Side-chain changes in a nanobody against a helix-hairpin-helix protein

The starting design is a nanobody modelled against a mostly helical face of its target, a helix-hairpin-helix DNA-binding motif class 1 domain-containing protein from Polyangiaceae.

Target: MLDGGIADAEVPATAVLPDGRVVLNLASAEDLRRLPGIGPTKAAGILALRMKLKRFRKIEDLRRVKGIGRRSLERLRPLCVVDPP

Starting design: DVQLVESGGGLVQPGGSLRLSCAASESISSKWDLAWYRQGPGEQRELVAVIVAGDITVYADSVKGRFTISRDNAKNMVYLLMSNLRPEDTAVYYCNRLGGRPWGQGTQVTVSS

Co-folded model of the target and the binder:
């Protein structure tokens, strides 16, 4: 599963789906900053956790990121998917 | 399209150091997320270091404390300083924008006595 590029962008999943949801396992920090409440520091924290886990298994993994609590998670839940559908 | 070309790999003894370089064909935007990946023999490519806007850096646990990613936007360069190298660091190293394509040819790092 690949991201970006001219020809490859048309085949591989972009990290943002046509409906606007962000694919957590493909997203860049820039893609993550599209999410409400996610600035540069939180985007870097999400990437750090993804690197530590190798990949997110479930959206609840995001709670391990500093600054993402239960309330933030519930706001993010409809805006993200873990992997491309 | 921005081309990113890796260099600086080589054969090094365990405990040694190398500095990898990545030259961009165009000016590097301060807004880009830039990354180093590696692929060991028979392994999948893995992300090892990222530098994002604001020069915030993130590292895989396997390299934390030993590798340092940096960039010099004036020179259109990204670097990976690798120290205390181990045989497990043997891989082809790739530089790219995070999530970007296509991949370059990479630069081979071999850690062997």
């Amino acid at each position: 599963m690949l991201d970006g590029g001219i020809a490859d962008a048309e085949v591989p999943a972009t990290a943002v789906l046509p409906d606007g949801r962000v694919v957590l396992n493909l997203a860049s920090a820039e893609d993550l900053r599209r999410l409400p409440g996610i600035g540069p520091t939180k985007a870097a924290g999400i990437l750090a956790l993804r690197m530590k886990l190798k990949r997110f298994r479930k959206i609840e993994d995001l709670r391990r990121v500093k600054g993402i609590g239960r309330r933030s998670l519930e706001r993010l839940r409809p805006l993200c998917v873990v992997d491309p559908p | 399209d921005v081309q990113l070309v890796e260099s600086g790999g080589g054969l090094v003894q365990p405990g040694g150091s190398l500095r990898l370089s990545c030259a961009a064909s165009e000016s590097i935007s301060s807004k880009w997320d830039l990354a180093w990946y590696r692929q060991g023999p028979g392994e999948q490519r893995e992300l090892v270091a990222v530098i994002v806007a604001g020069d915030i850096t993130v590292y895989a646990d396997s390299v934390k404390g030993r590798f340092t990613i940096s960039r010099d936007n004036a020179k259109n360069m990204v670097y990976l300083l690798m120290s205390n190298l181990r045989p497990e660091d043997t891989a082809v190293y790739y530089c790219n924008r995070l999530g970007g394509r296509p991949w370059g040819q990479g630069t081979q790092v071999t850690v062997s006595s």

All structures and binding outcomes here are computer predictions, not measurements. Residues are numbered sequentially along each chain, not by an antibody scheme.

In the binder's CDR1, Asp33 hydrogen-bonds to the backbone of target Ala29 and Glu30. CDR2 sets Val52 against target Ala29, Ile56 against target Pro40, and Val58 across target Ala44, Ala48 and Met51. Framework Leu47 also meets that methionine. In CDR3, Leu98 rests on target Ser28 and Leu47, and Arg101 on target Pro12.

Every change is made in the binder. Each design is built from and compared with the best so far, called the reference.

1. What does Val52Ile do where valine touches target Ala29? Result: Predicted affinity increases, and this design becomes the reference. Ile52 keeps that contact and also reaches target Ala44, so its extra carbon probably fills a small nonpolar gap.

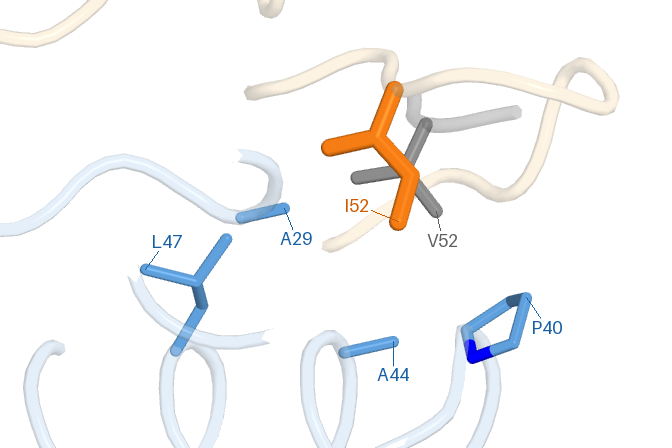
Val52Ile is shown with the old side chain gray, the new one orange, and target Ala29, Pro40, Ala44 and Leu47 blue. Each close-up shows one of several predicted models, with close polar atoms joined by dashes; the text follows the consensus of the predictions, so the two can differ.

2. Binder Val50 grazes target Met51, while Gly99 has no regular partner. How does Val50Phe+Gly99Lys fare? Result: The pair is predicted to impair binding and is dropped. Phe50 presses on target Leu47 and Met51, but the binder shifts and its Leu98 leaves target Leu47. The ring may be too bulky, though the lysine could also contribute.

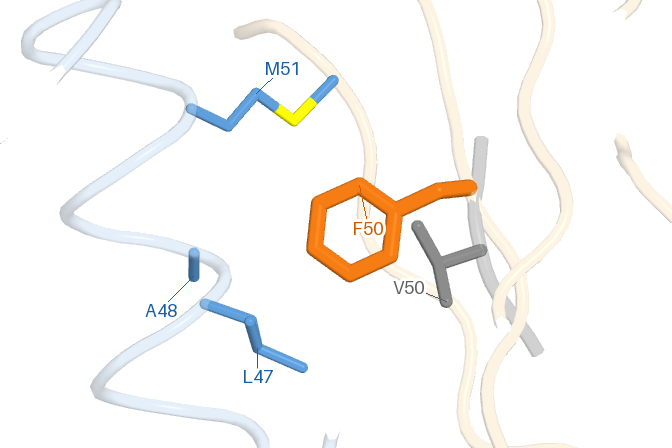
Val50Phe is shown with target Leu47, Ala48 and Met51.

3. What follows from Ile52Arg+Gly99Asp, replacing the isoleucine on target Ala29 and Ala44 and the unengaged glycine? Result: Predicted affinity decreases sharply, so the reference stays. No reliable binding position emerges. A long, charged arginine plausibly suits this nonpolar patch poorly, but its effect cannot be separated from the aspartate's.

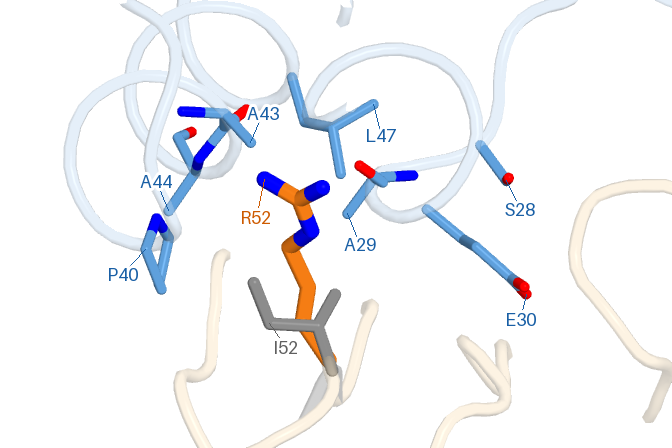
Ile52Arg is overlaid on the earlier pose, near target Ala29, Pro40 and Ala44.

4. Binder Lys31 and Ala53 skim target Glu30 and Arg33 respectively, and binder Leu98 touches target Leu47. What does Lys31Thr+Ala53Val+Leu98Gln do? Result: The combination is predicted to be helpful, and all three changes carry forward. Val53 lies against target Arg33 and Pro40, Gln98 meets target Ser28, and Thr31 only brushes target Glu30 and Arg33. Binder Ile52 also gains target Pro40, and binder Arg97 forms a salt bridge with target Glu30. Fuller packing around the proline may help, although no single change can take the credit.

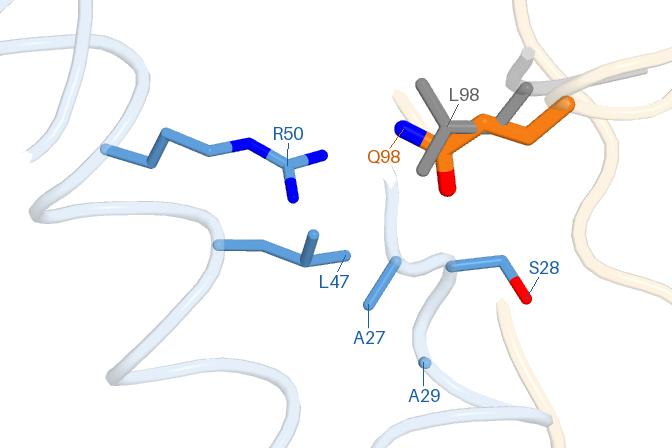
Leu98Gln is shown with target Ser28, Ala29 and Leu47.

5. How does Ile56Leu+Val58Tyr fare, given that the isoleucine touches target Pro40 and the valine target Ala44 and Ala48? Result: It is predicted to be very harmful and is set aside. The binder cannot be placed with confidence. Tyrosine may be too large to lie against the two alanines, though this pair alone cannot show that.

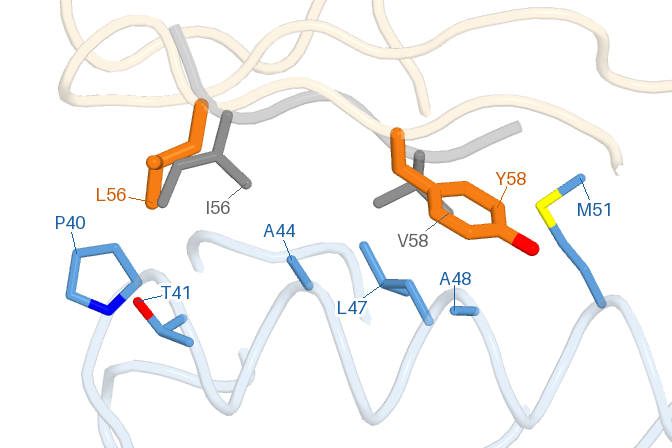
Ile56Leu+Val58Tyr is shown with target Pro40, Ala44 and Ala48.

6. Binder Asp33 hydrogen-bonds to the backbone of target Ala29 and Glu30, and binder Arg101 now forms a salt bridge with target Glu10. What happens with Asp33Leu+Arg101Lys? Result: Predicted affinity decreases greatly, and neither change is kept. There is no dependable pose to inspect. Lysine preserves a positive charge, whereas leucine removes side-chain hydrogen bonding and seems the likelier cause.

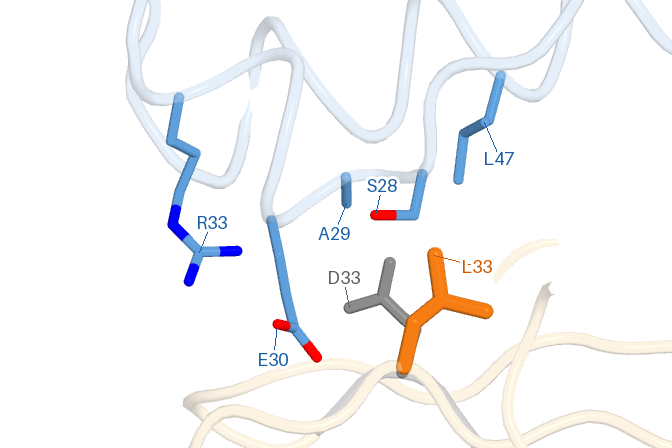
Asp33Leu is overlaid on the earlier pose, near target Ala29, Glu30 and Arg33.

7. What does Arg101Lys do alone, at the salt bridge to target Glu10? Result: It is predicted to be harmless but brings no gain, so the reference stands. Lys101 loses the bridge and only grazes target Val11, suggesting that this charge pair contributes little.

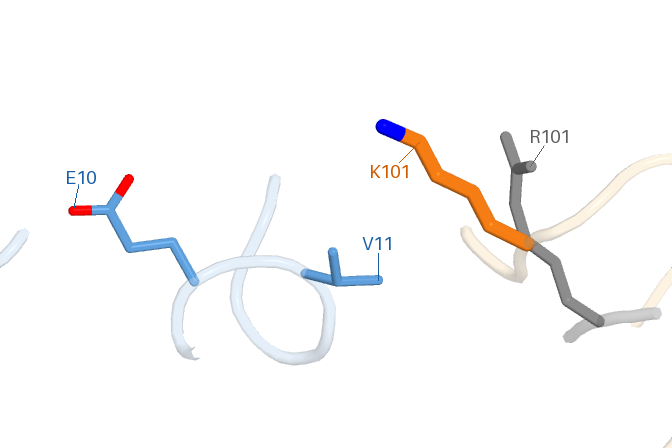
Arg101Lys is shown with target Glu10 and Val11.

8. And what of Asp33Leu alone, where aspartate bonds to the backbone of target Ala29 and Glu30? Result: It is predicted to impair binding severely and is rejected. Again the binder finds no convincing placement, so this change is enough to account for design 6. Leucine probably leaves polar backbone groups covered but without a partner.

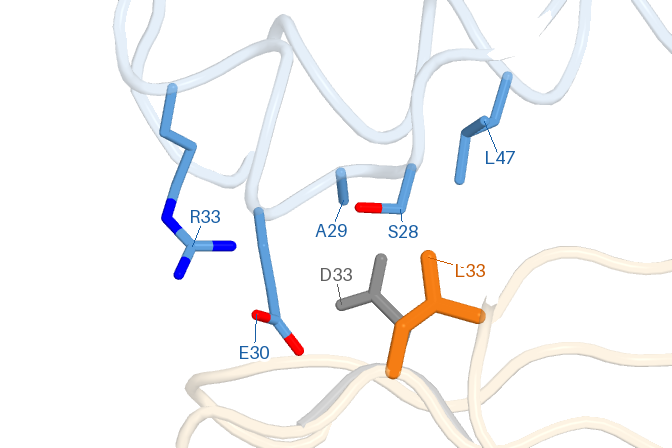
Asp33Leu is laid onto the earlier pose, beside target Ser28, Ala29 and Glu30.

9. Binder Val58 spans target Ala44 and Ala48. What is the effect of Val58Ala? Result: Predicted affinity decreases, and valine stays. Ala58 reaches only target Ala48. Binder Ala60 and Asp61 pick up target Met51 and Lys52 respectively, but apparently cannot make up for the thinner coverage of the two alanines.

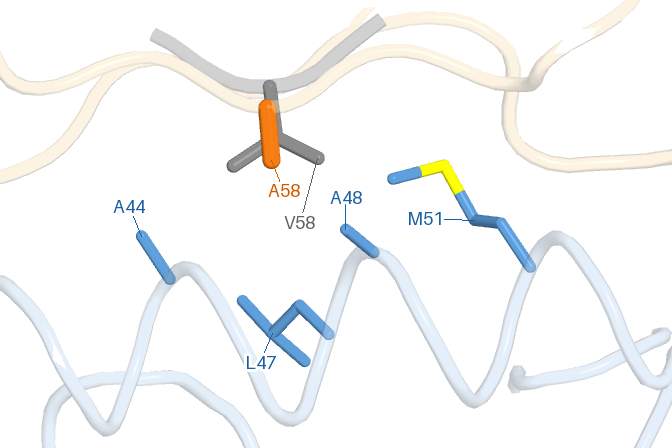
Val58Ala is shown with target Ala44, Leu47, Ala48 and Met51.

10. How does Val53Gly+Gln98Leu fare, when the valine touches target Arg33 and Pro40 and the glutamine target Ser28? Result: The pair is predicted to be very harmful and is dropped. Gly53 makes no lasting contact, and Leu98 merely skims target Ala29 and Leu47. Binder Val58 gains target Met51, but binder Asp33 and Ile52 lose their packing on target Ala29 and Pro40 respectively. Removing the valine may loosen this patch, though both changes could matter.

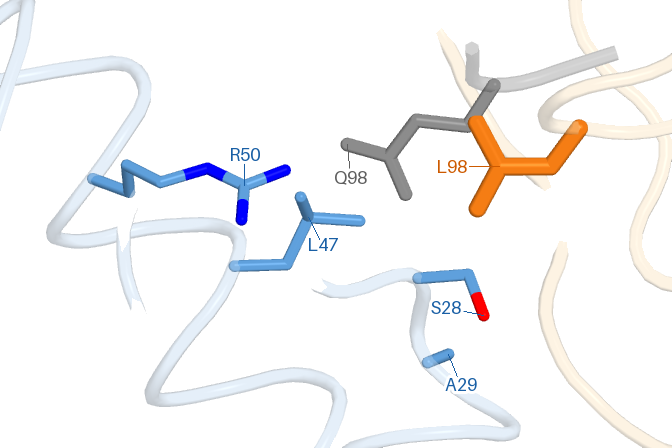
Gln98Leu is shown with target Ser28, Ala29, Leu47 and Arg50.

11. Binder Ile52 sits among target Ala29, Pro40 and Ala44. What does Ile52Met do? Result: Predicted affinity is about the same, and isoleucine is retained. Met52 touches the same three residues. The binder's Leu47 gains the target's Leu47, while binder Asp33 loses target Ala29 and binder Val53 loses target Arg33. The site seems to accept either nonpolar shape.

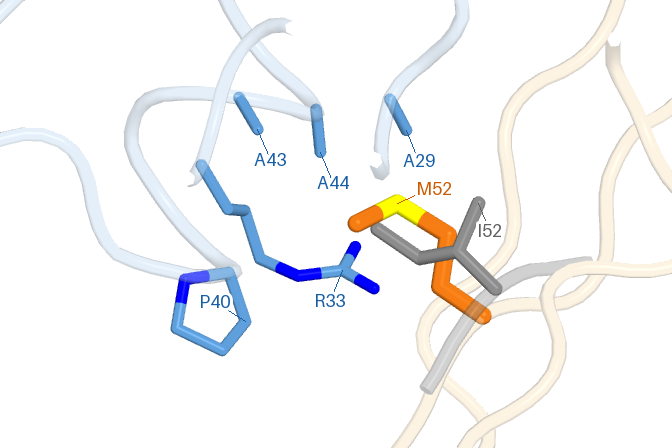
Ile52Met is shown with target Ala29, Pro40 and Ala44.

12. What happens with Val58Tyr alone, where valine faces target Ala44 and Ala48? Result: It is predicted to impair binding greatly, leaving the reference as it is. No trustworthy pose is found. Together with design 9, this suggests a size window: alanine covers too little, while tyrosine crowds the helix.

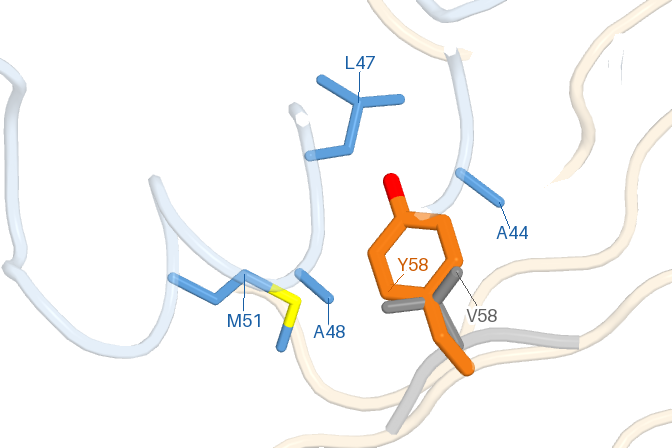
Val58Tyr is shown with target Ala44, Leu47, Ala48 and Met51.

13. Binder Gln98 rests on target Ser28, and Gly100 has no consistent contact. How does Gln98His+Gly100Arg fare? Result: It is predicted to improve binding and becomes the reference. His98 touches target Ser28 and Leu47 and hydrogen-bonds to the backbone of target Ala29, while Arg100 just brushes target Glu30. Binder Asp33 gives up its bond to that alanine, and binder Ile52 its contact there. Histidine may help by combining packing with hydrogen bonding, but the added positive charge could also count.

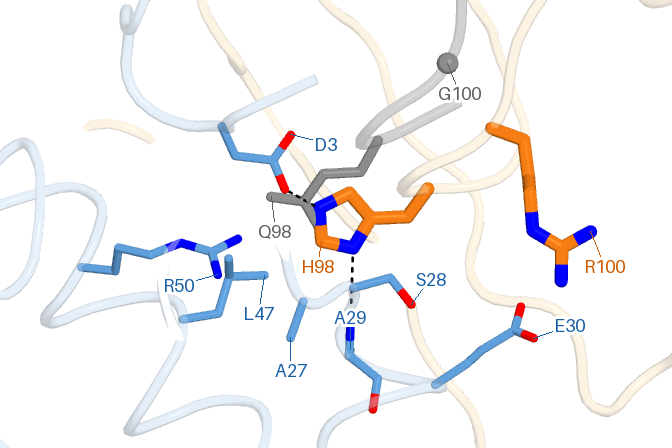
Gln98His+Gly100Arg is shown with target Ser28, Ala29, Glu30 and Leu47.

14. Binder Val53 touches target Arg33 and Pro40, Ile56 shares that proline, and Tyr59 grazes target Met51. What does Val53Phe+Ile56Leu+Tyr59Phe do? Result: Predicted affinity decreases, and none of the changes is kept. Phe53 only skims the valine's partners, and Phe59 remains marginal. Leu56 meets target Pro40 and Thr41, and binder Ile52 regains target Ala29. A poorer fit of the ring at position 53 is one possible cause.

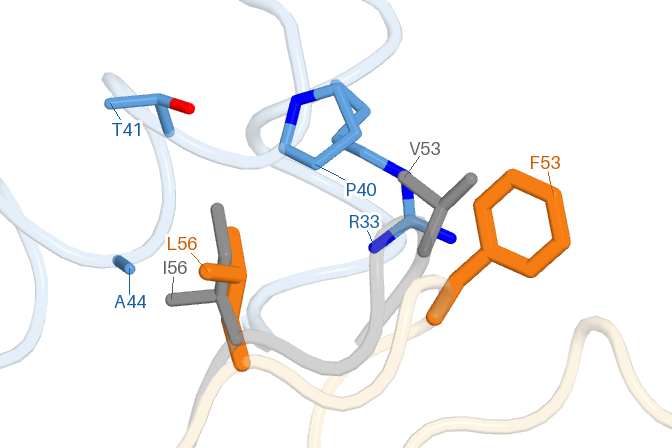
Val53Phe+Ile56Leu is shown with target Arg33, Pro40, Thr41 and Ala44.

15. Binder Val50 now touches target Leu47, Ile56 lies on target Pro40, and Arg97 pairs with target Glu30. What follows from Val50Asn+Ile56Leu+Arg97Thr? Result: The set is predicted to be very harmful and is discarded. Leu56 keeps the proline, but Asn50 hardly reaches the leucine and Thr97 has no partner. The binder shifts, its His98 loses both target Leu47 and the bond to target Ala29, and its Asp33 backbone loses a bond to target Glu30. Lost charge pairing and weaker nonpolar packing may both contribute.

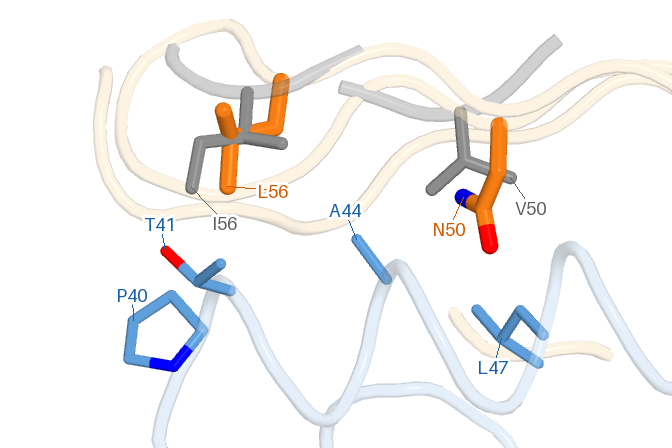
Val50Asn+Ile56Leu is shown with target Pro40, Thr41, Ala44 and Leu47.

16. Binder Asp33 now forms a salt bridge with target Arg33 and hydrogen-bonds with target Glu30, close to that residue's negative charge. Binder Arg101 bonds to the backbone of target Asp8. What does Asp33Ser+Arg101Tyr do? Result: Predicted affinity increases, making this the reference. Ser33 still rests against target Glu30 and bonds to it through its own backbone, while Tyr101 lies on target Pro12. Relief of charge repulsion may outweigh the lost bonds, or the tyrosine's packing may supply the gain.

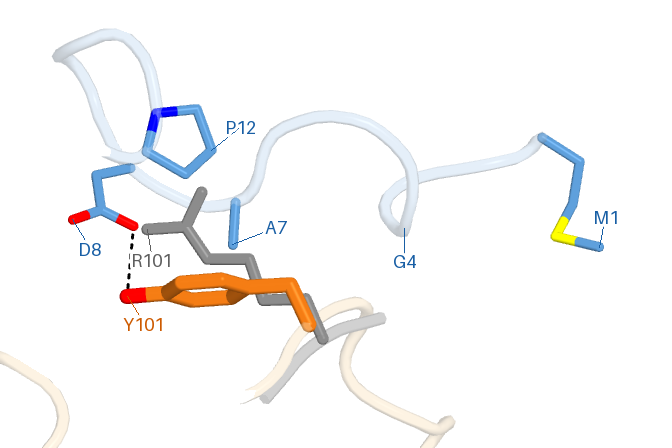
Arg101Tyr is shown with target Ala7, Asp8 and Pro12.

17. What does Pro102Asn do, where proline has no regular target contact? Result: It is predicted to be harmless, with no clear benefit, so proline stays. Asn102 is equally unengaged, which probably explains the indifference.

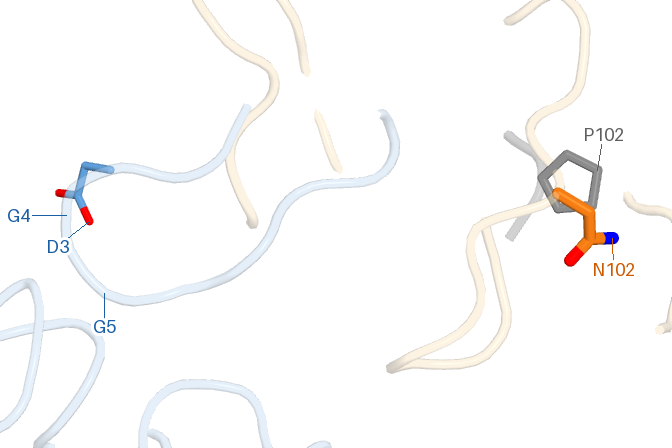
Pro102Asn is shown with target Asp3, Gly4 and Gly5.

Design 16 is the best overall, with a confidently modelled interface and far better predicted binding than the start. It carries Lys31Thr+Asp33Ser+Val52Ile+Ala53Val+Leu98His+Gly100Arg+Arg101Tyr.

Final design: DVQLVESGGGLVQPGGSLRLSCAASESISSTWSLAWYRQGPGEQRELVAVIIVGDITVYADSVKGRFTISRDNAKNMVYLLMSNLRPEDTAVYYCNRHGRYPWGQGTQVTVSS

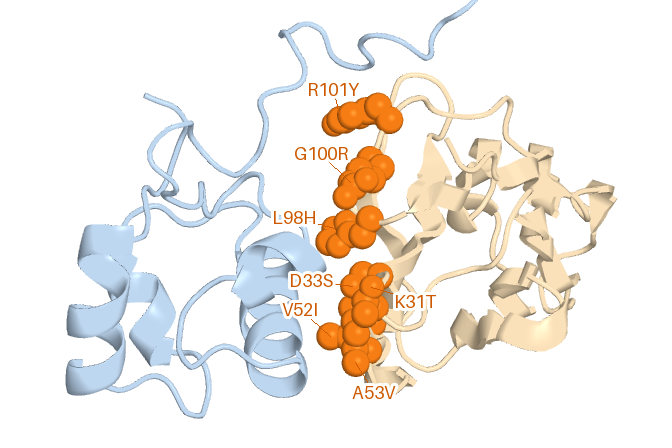
The final complex is shown with the target pale blue, the binder pale orange, and side chains that differ from the start as orange spheres.

Against this target, the predictions favor medium-sized nonpolar side chains across CDR2. Binder position 52 suits isoleucine or methionine against target Ala29, Pro40 and Ala44, and position 58 suits valine against target Ala44, Leu47 and Ala48. Binder Val53 and Ile56 cover target Pro40, while binder Leu47 and Val50 cover the target's Leu47.

Around target Ala29 and Glu30, they favor polar partners on the binder: a small residue such as serine at 33, arginine at 97 for the salt bridge, and histidine at 98 for packing and a backbone bond. Binder Tyr101 adds contact with target Pro12. These particular choices rest on combined changes and are less certain individually.

The clearest things to avoid, on these predictions, are leucine at binder position 33 and alanine or tyrosine at 58. Arginine at 52, glycine or phenylalanine at 53, phenylalanine or asparagine at 50, and threonine at 97 are also suspect, though each appears only alongside other changes.